User: The target is a fimbrial protein from Salmonella enterica: MKKLIIAAGIAAAVASFGASAKVYTSYASVNTTVTGDSGFQINATNGKDVDVNGFKASGADLGTFVVKAPVSATAFSLSDIHAHGYPQNYVVKIAATGATGTCVATVDATGLAVLEGEEVTNCPITAFTSDSVTLKATNNALFENDVTPGTKTLTVKFTSEVN
The starting design is a 79-residue minibinder: SYYYDEEELRRHIRRLYGDPDEFARRYRREVRERVRNAGPNKVVNFAIGIPAGYDDVAEYMIDIINEVQDEVDAERAQQ

The two are predicted to dock like this:
């Protein structure tokens, strides 16, 4: 049995959210051997600076993802949502503009944001009305417990669906 | 959790991003710079757009993001 080696670091264009679409484009261009139509172009804006009370408030701004799905895709989905540094039981809502879809996930003890619903593992975004879909992440409910200082990271896996 | 074959992961990284060791070094550096530049107590967003069948690469990248975040936060706590 072989486990993932954690010690290796990776540099990628996708990690440079909010800085430049150029960074993401450079990352995609090094994928010269990819055979699928899975080329996303995603730009993210970090959440606004808030104090602890602002972060705890319902509707707190956790940032946005502006997603251009691969050319042939009619849908995409969000999964493997990690809210590292978030307190347990914090509830994240991700809602689409330019498409249909709303994802609600509750942060567990390990920092995984678990999607609402029995055995739900992905959240579909469908019915595009725009070339780019804006996903807004917000705090879905007043959080009444203490928040540990530190960086709060929201990381989302996007997978294309072709219909 | 998933079982990852290290050799298969490296092959997948090579297919998507080129040399796995160079990819690893650059991604860690870029994540570190993003977390540091955001400052303490900030919300920092990452997205991983990945083709179907490459979930092992996405999980690897998430692990790096979380590790680097913890490293930067620990450095700040020492200041």
């Amino acid at each position: 049995m072989k486990k993932l080696i954690i010690a290796a670091g990776i540099a990628a264009a996708v990690a440079s959210f909010g800085a430049s679409a150029k960074v993401y484009t450079s990352y995609a261009s090094v994928n010269t051997t990819v055979t699928g139509d899975s080329g996303f172009q995603i730009n993210a804006t970090n959440g606004k600076d808030v104090d602890v009370n602002g972060f705890k408030a319902s509707g707190a701004d956790l940032g946005t993802f502006v997603v251009k799905a691969p050319v042939s895709a009619t849908a995409f989905s969000l999964s493997d949502i990690h809210a590292h540094g978030y307190p347990q039981n914090y509830v994240v809502k991700i809602a689409a503009t330019g498409a249909t879809g709303t994802c609600v996930a509750t942060v567990d003890a390990t920092g995984l944001a678990v999607l609402e619903g029995e055995e739900v593992t992905n959240c579909p975004i469908t019915a595009f009305t725009s070339d780019s879909v804006t996903l807004k992440a917000t705090n879905n409910a007043l959080f009444e417990n203490d928040v540990t200082p530190g960086t709060k990271t929201l990381t989302v896996k996007f997978t294309s669906e072709v219909n | 959790s998933y079982y990852y074959d290290e050799e298969e992961l490296r092959r997948h990284i090579r297919r998507l991003y080129g040399d796995p060791d160079e990819f690893a070094r650059r991604y860690r550096r870029e994540v570190r710079e993003r977390v540091r530049n955001a400052g303490p107590n900030k919300v920092v967003n990452f997205a991983i757009g990945i083709p179907a069948g490459y979930d092992d690469v996405a999980e690897y990248m998430i692990d790096i993001i979380n590790e680097v975040q913890d490293e930067v936060d620990a450095e700040r706590a020492q200041q």
Where do they meet?

Advisor: All structures and binding effects here are computed, not measured. The binder's strand, Lys42 to Ile50, pairs through backbone hydrogen bonds with the target strand from Lys152 to Phe158, and its side chains reach target residues including Phe55, Leu62 and Phe65. The binder's third helix runs past target Lys157, His82, His84 and Thr151. Each candidate is compared with the incumbent, the best design so far, which at first is the starting design.

User: Do F23L and R34N together damage the interface?

Advisor: No, predicted binding holds, and the incumbent stays. Both sit in the binder's second helix. Phe23 has no stable target contact, while leucine grazes target Ile5. Arg34 brushes target Ala15 and Asn46, which asparagine no longer reaches. Only marginal contacts are exchanged.

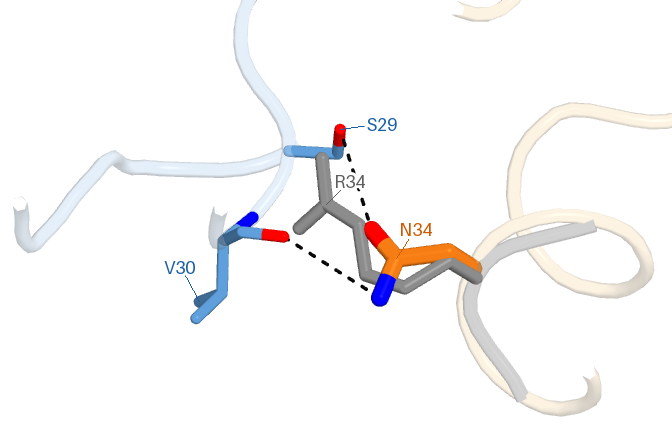
R34N near target Ser29 and Val30, with the old binder laid onto the new pose, the old side chain gray, the new one orange and target residues blue. Here and below, any dashes link polar atoms that lie close in one sampled model; a bond that most other predictions lack is treated as absent in the text.

User: Imagine the incumbent with only Y27F. How does its affinity compare?

Advisor: Predicted affinity is comparable, so the change is not kept. Removing the hydroxyl from this second-helix ring loses its contact with target Ala15. The binder shifts, and its Gly49 backbone gains a hydrogen bond to target Ser38, which may compensate.

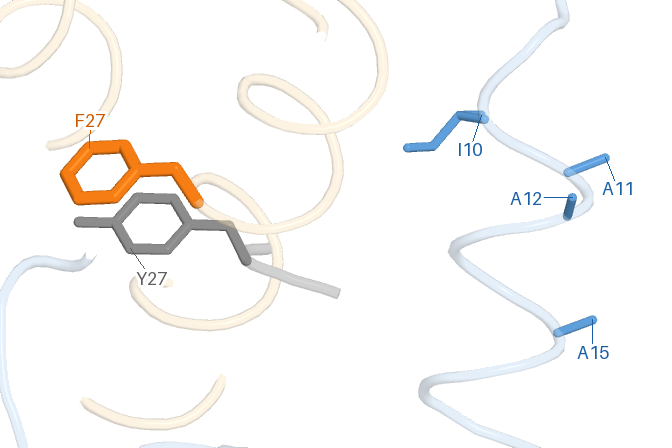
Y27F near target Ile10, Ala11, Ala12 and Ala15.

User: I need a binder at least as good as the incumbent. Does V35Q with A38T clear that bar?

Advisor: Yes, it is predicted to match the incumbent, without replacing it. In the second helix, Val35 rests against target Thr151, whereas the longer, polar glutamine only skims target Thr153. Position 38 brushes target Asn46 as either alanine or threonine.

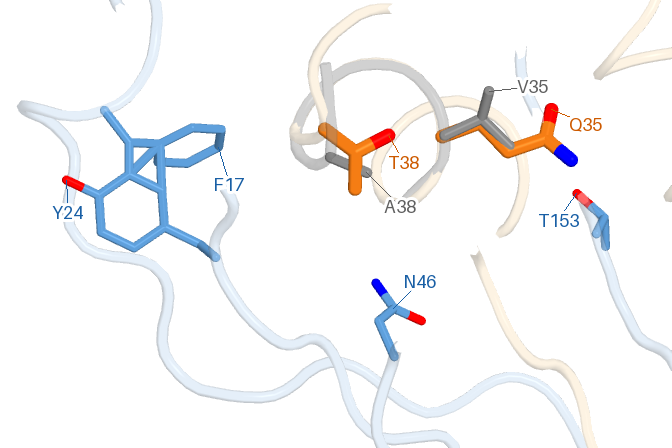
V35Q and A38T overlaid near target Phe17, Tyr24, Asn46 and Thr153.

User: Does combining R34A and D73E harm the interface?

Advisor: No, it is predicted to benefit binding, and this candidate becomes the incumbent. Ala34 gives up arginine's faint contacts. In the third helix, Glu73 keeps aspartate's charge on a longer side chain, still lying against target Gly150 and Thr151 and hydrogen-bonding to the latter. The binder shifts, and its Gln69 loses packing against Thr151. These contacts do not explain the gain, and neither change can be credited alone.

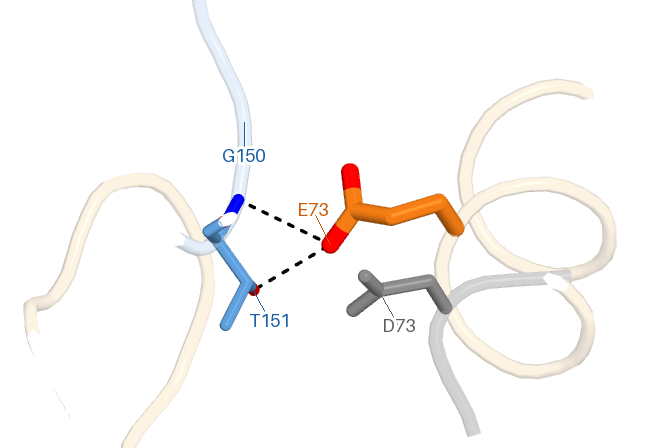
D73E beside target Gly150 and Thr151.

User: Suppose the only difference is I50F. What happens to affinity?

Advisor: Predicted affinity is far lower, so Ile50 stays. At the end of the binder's strand, isoleucine lies against target Lys157 and pairs its backbone with target Phe158. Phenylalanine loses both interactions, merely grazing target Ser38 and Phe158. The bulky ring may pry this end of the strand away.

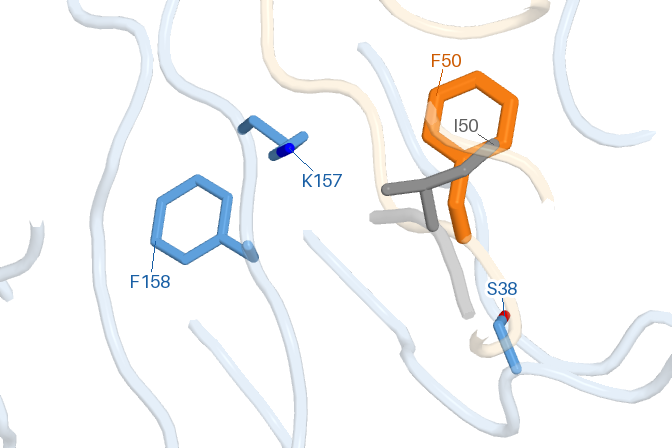
I50F near target Ser38, Lys157 and Phe158.

User: Is an I65N candidate at least as good as the incumbent?

Advisor: Yes, the predictions put them level, and Ile65 remains. This third-helix isoleucine only brushes target Thr153 and Thr155, while asparagine's amide hydrogen-bonds to Thr155. The binder's loop gains backbone hydrogen bonds to target Gly150 and Thr151, but its Glu73 loses packing against Thr151. The added bonds bring no net advantage.

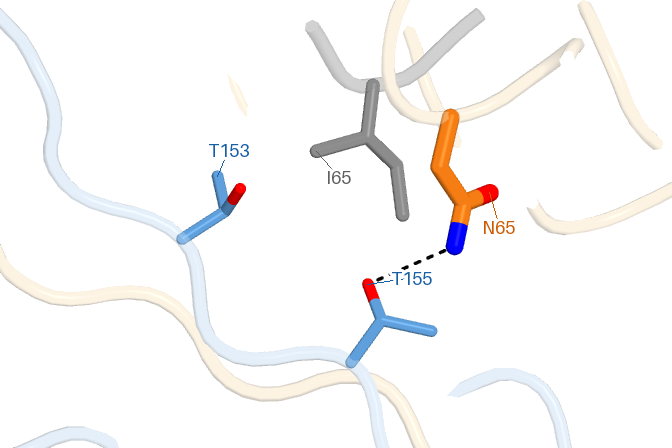
I65N beside target Thr153 and Thr155.

User: Can you tell me whether I62F damages the interface?

Advisor: Binding is expected to hold, and the incumbent stays. Ile62, in the third helix, rests on target His82. Phenylalanine keeps that contact and spreads over target Asp80, Thr155 and Lys157. There seems to be room for a ring, but covering such polar residues may earn little.

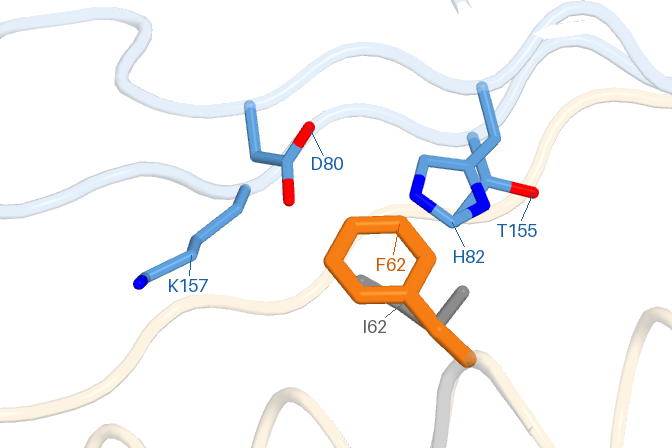
I62F overlaid near target Asp80, His82, Thr155 and Lys157.

User: How does affinity compare with V43I alone?

Advisor: Predicted affinity is higher, and Ile43 is carried forward. In the binder's strand, valine contacts target Phe55 and Leu62 and makes a backbone hydrogen bond with target Gly47. Isoleucine retains only Phe55 in this shifted pose, and binder Val44 loses packing against target Asn46. The extra carbon may fill the hydrophobic site better, though the contacts alone do not show that.

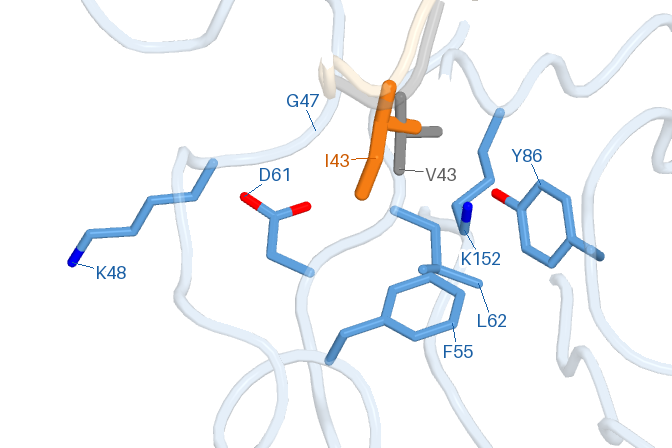
V43I among target Gly47, Phe55, Leu62 and Tyr86.

User: Does A52P meet the standard of this incumbent?

Advisor: Yes, it is predicted to surpass it and becomes the new incumbent. In the loop after the binder's strand, alanine grazes target Thr159 and Ser160, and proline only Ser160. Binder Pro51 also comes off target Ser38. With no added contact to explain the gain, one possibility is that proline usefully stiffens the loop.

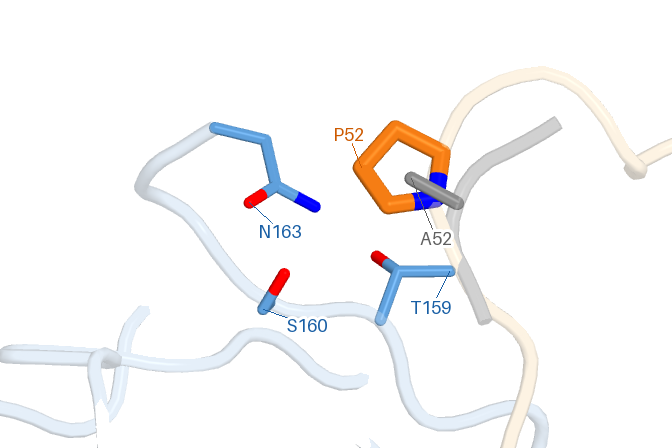
A52P near target Thr159, Ser160 and Asn163.

User: Does I48Y hurt the interface?

Advisor: No, modelled binding holds, but in a different pose, and Ile48 stays. This strand isoleucine lies against target Thr155 and pairs its backbone with target Val156 and Phe158. Tyrosine contacts target Thr153 and Thr155 and pairs with Leu154 and Val156 instead. The strand appears to slide along the target to accommodate the ring.

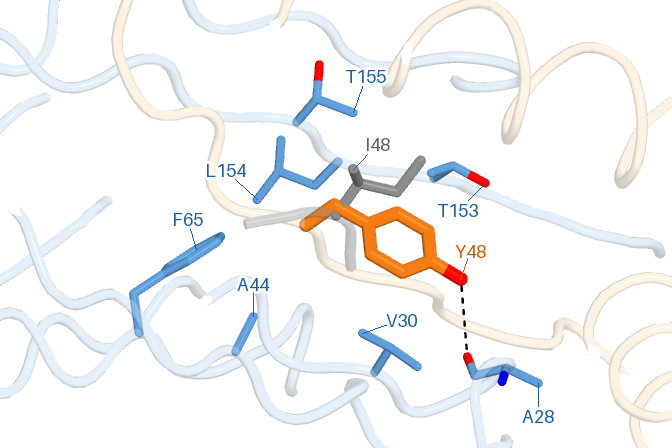
I48Y overlaid near target Phe65, Thr153, Leu154 and Thr155.

User: Picture the incumbent with just K42Q. Where does its affinity stand?

Advisor: Lower, by prediction, so Lys42 stays. In the incumbent, this first strand residue lies against target Val23 and Tyr24. Glutamine preserves the backbone pairing with target Lys152 but loses both packing contacts. Lysine's reach may matter, as may its charge, which forms a salt bridge with target Asp49 in the starting model.

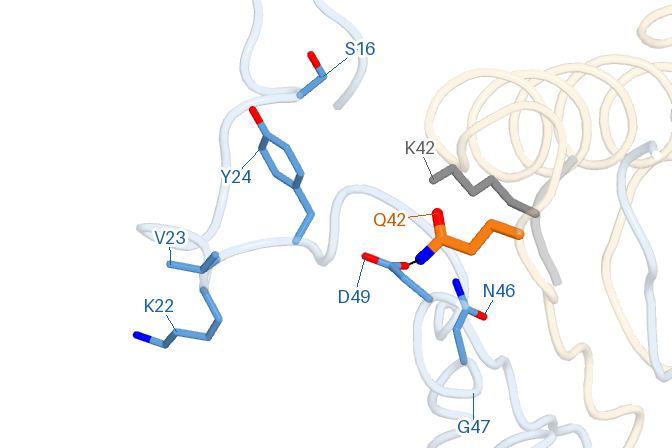
K42Q near target Val23, Tyr24 and Asp49.

User: Does R15K clear the incumbent's bar?

Advisor: Yes, it is a predicted match, though it is not adopted. Arg15, in the first helix, has no lasting target contact, and lysine only skims target Thr35. Binder Pro51 and Ile65 gain packing against target Ser38 and Thr155, respectively. Swapping one positive residue for another at the periphery seems to matter little.

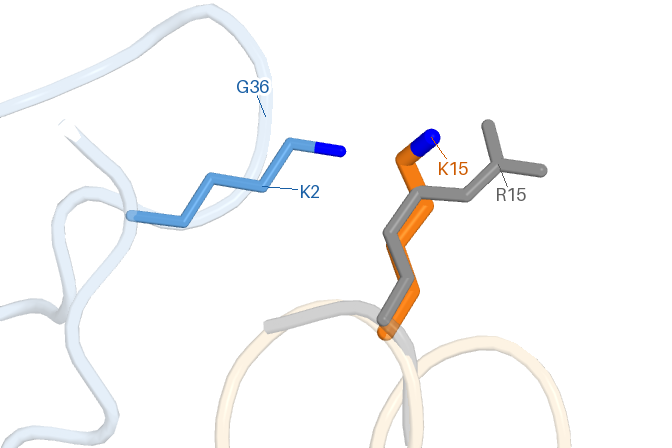
R15K near target Lys2 and Gly36.

User: Is V44T damaging to the interface?

Advisor: Yes, predicted binding suffers, and Val44 is retained. Threonine has a similar shape, keeps the strand's backbone pairing with target Lys152 and Leu154, and adds a hydrogen bond to target Thr153. However, binder Gln69 loses packing against Thr153, as do binder Val35 and Glu73 against target Thr151. A hydroxyl here may unsettle the neighboring helices.

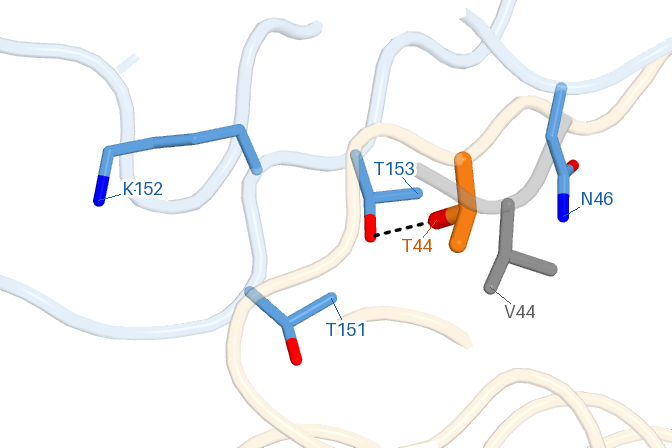
V44T overlaid near target Asn46, Thr151, Lys152 and Thr153.

User: If G39A is the sole change, how does affinity compare?

Advisor: Computed affinity is roughly unchanged, so Gly39 stays. In the loop before the binder's strand, glycine brushes target Thr151. Alanine instead rests against target Tyr24, with the binder in a different pose that offers no evident advantage.

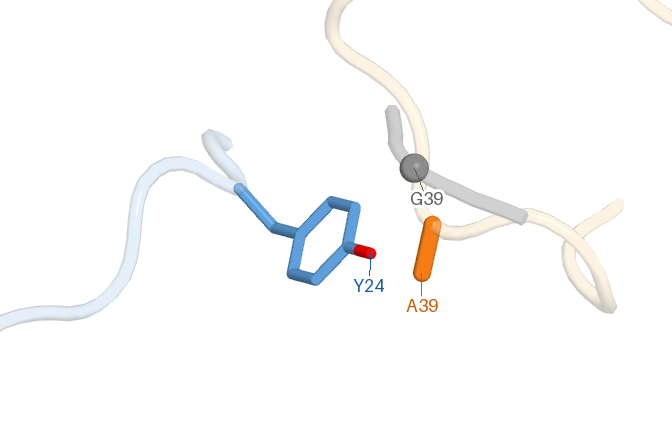
G39A overlaid beside target Tyr24.

User: Does a candidate with A38M and D70E measure up to the incumbent?

Advisor: No, it is predicted to fall far short and is dropped. In the second helix, Met38 turns alanine's light touch on target Tyr24 into fuller contact. In the third, Glu70 still lies against target His84 but loses aspartate's hydrogen bond to it. Binder Val35 and Glu73 also lose packing against target Thr151. The longer acid may fit His84 poorly, but either change could be responsible.

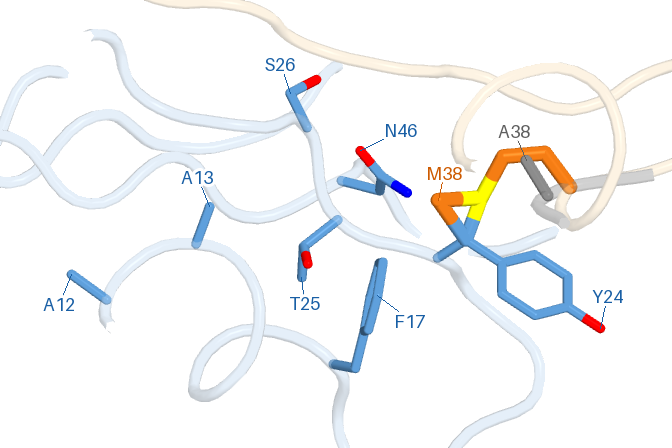
A38M near target Phe17, Tyr24 and Asn46.

User: Does D70N by itself damage the interface?

Advisor: Yes, predicted binding suffers badly, so Asp70 stays. Asparagine still hydrogen-bonds to target His84 but loses the packing against it, and binder Gln69 and Glu73 lose theirs against target Thr151. Since asparagine is similar in size but neutral, the site may prefer a negative charge held at aspartate's reach.

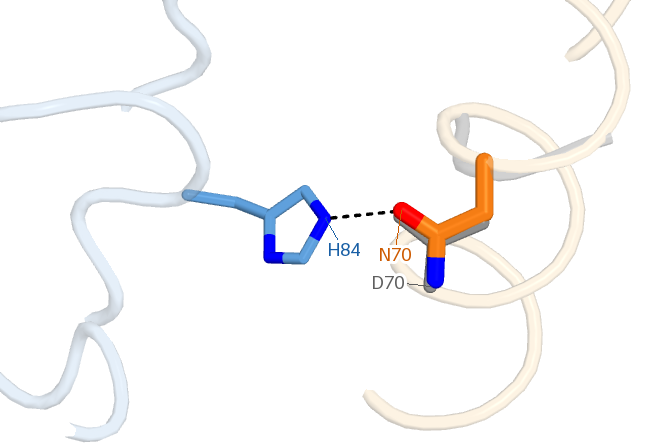
D70N beside target His84.

User: Imagine only N66S differs. How does affinity fare?

Advisor: It is predicted to be much lower, and Asn66 stays. One helical turn from binder Asp70, asparagine also rests against target His84, which the shorter serine hardly reaches. Binder Gln69 and Glu73 again lose packing against target Thr151, while the binder's loop gains contacts around target Gly150. This suggests that a snug fit at His84 helps seat the third helix.

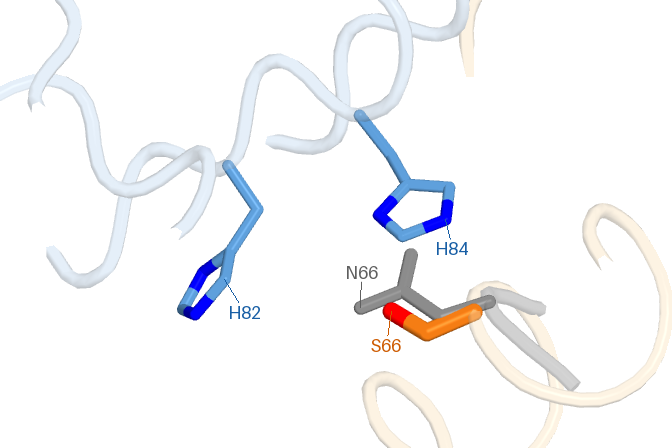
N66S beside target His82 and His84.

User: Is A38F with N41Q at least a match for the incumbent?

Advisor: No, its predicted binding falls far short, and the incumbent stands. Ala38 grazes target Tyr24, whereas phenylalanine settles on target Val30. In the loop, Gln41 loses asparagine's hydrogen bond to the target Gly150 backbone, instead contacting target Tyr24, Tyr27 and Pro149 and pairing with the Ala28 backbone. The larger side chains may draw the binder into a poorer arrangement, but their effects cannot be separated.

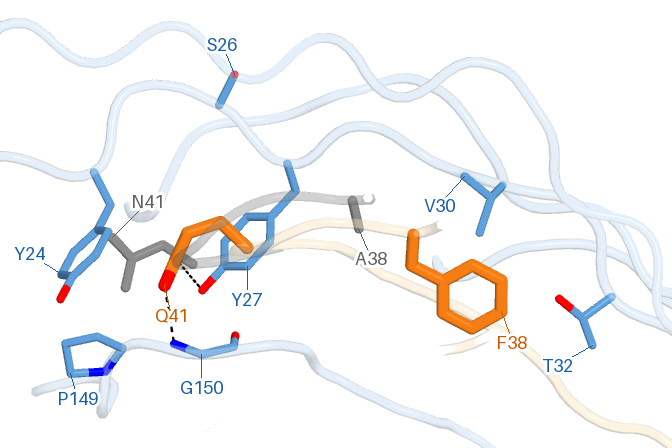
A38F and N41Q near target Tyr24, Tyr27, Val30, Pro149 and Gly150.

User: Which design is best overall?

Advisor: The one carrying R34A, V43I, A52P and D73E, which is predicted to bind far better than the start and has a confidently modelled interface. Its sequence is: SYYYDEEELRRHIRRLYGDPDEFARRYRREVREAVRNAGPNKIVNFAIGIPPGYDDVAEYMIDIINEVQDEVEAERAQQ

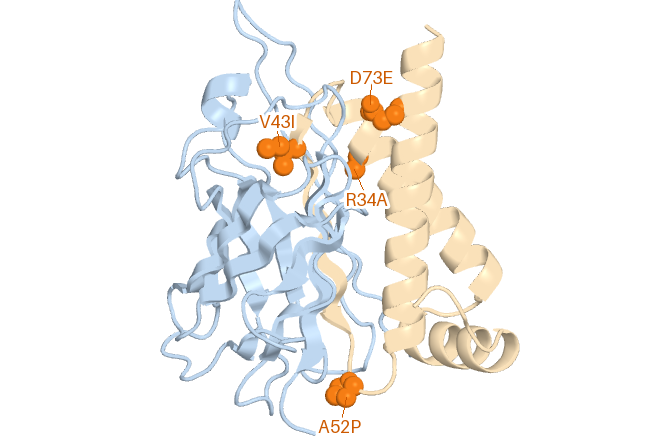
The whole final complex, with the target pale blue, the binder pale orange and side chains that differ from the start as orange spheres.

User: What does this target want from a binder?

Advisor: The predictions favor a strand paired with target Lys152 to Phe158. On that binder strand, they prefer a long, positive Lys42, a hydrophobic Ile43 (against target Phe55 and Leu62 in the final model), a nonpolar Val44 and a branched Ile50, with proline at 52 in the following loop.

They also favor a helix holding the Asn66 amide and the short, acidic Asp70 against target His84. In the best design, binder Gln69, Glu73 and Arg76 hydrogen-bond to target Thr151, and binder Asp55 forms a salt bridge with target Lys157. Glu73 is supported only together with Ala34.

The predictions argue against glutamine at binder position 42, threonine at 44, phenylalanine at 50, serine at 66 and asparagine at 70, and against bulk at 38 when combined with D70E or N41Q. They reward extra contacts unreliably, and favor preserving the strand pairing and the fit around target His84.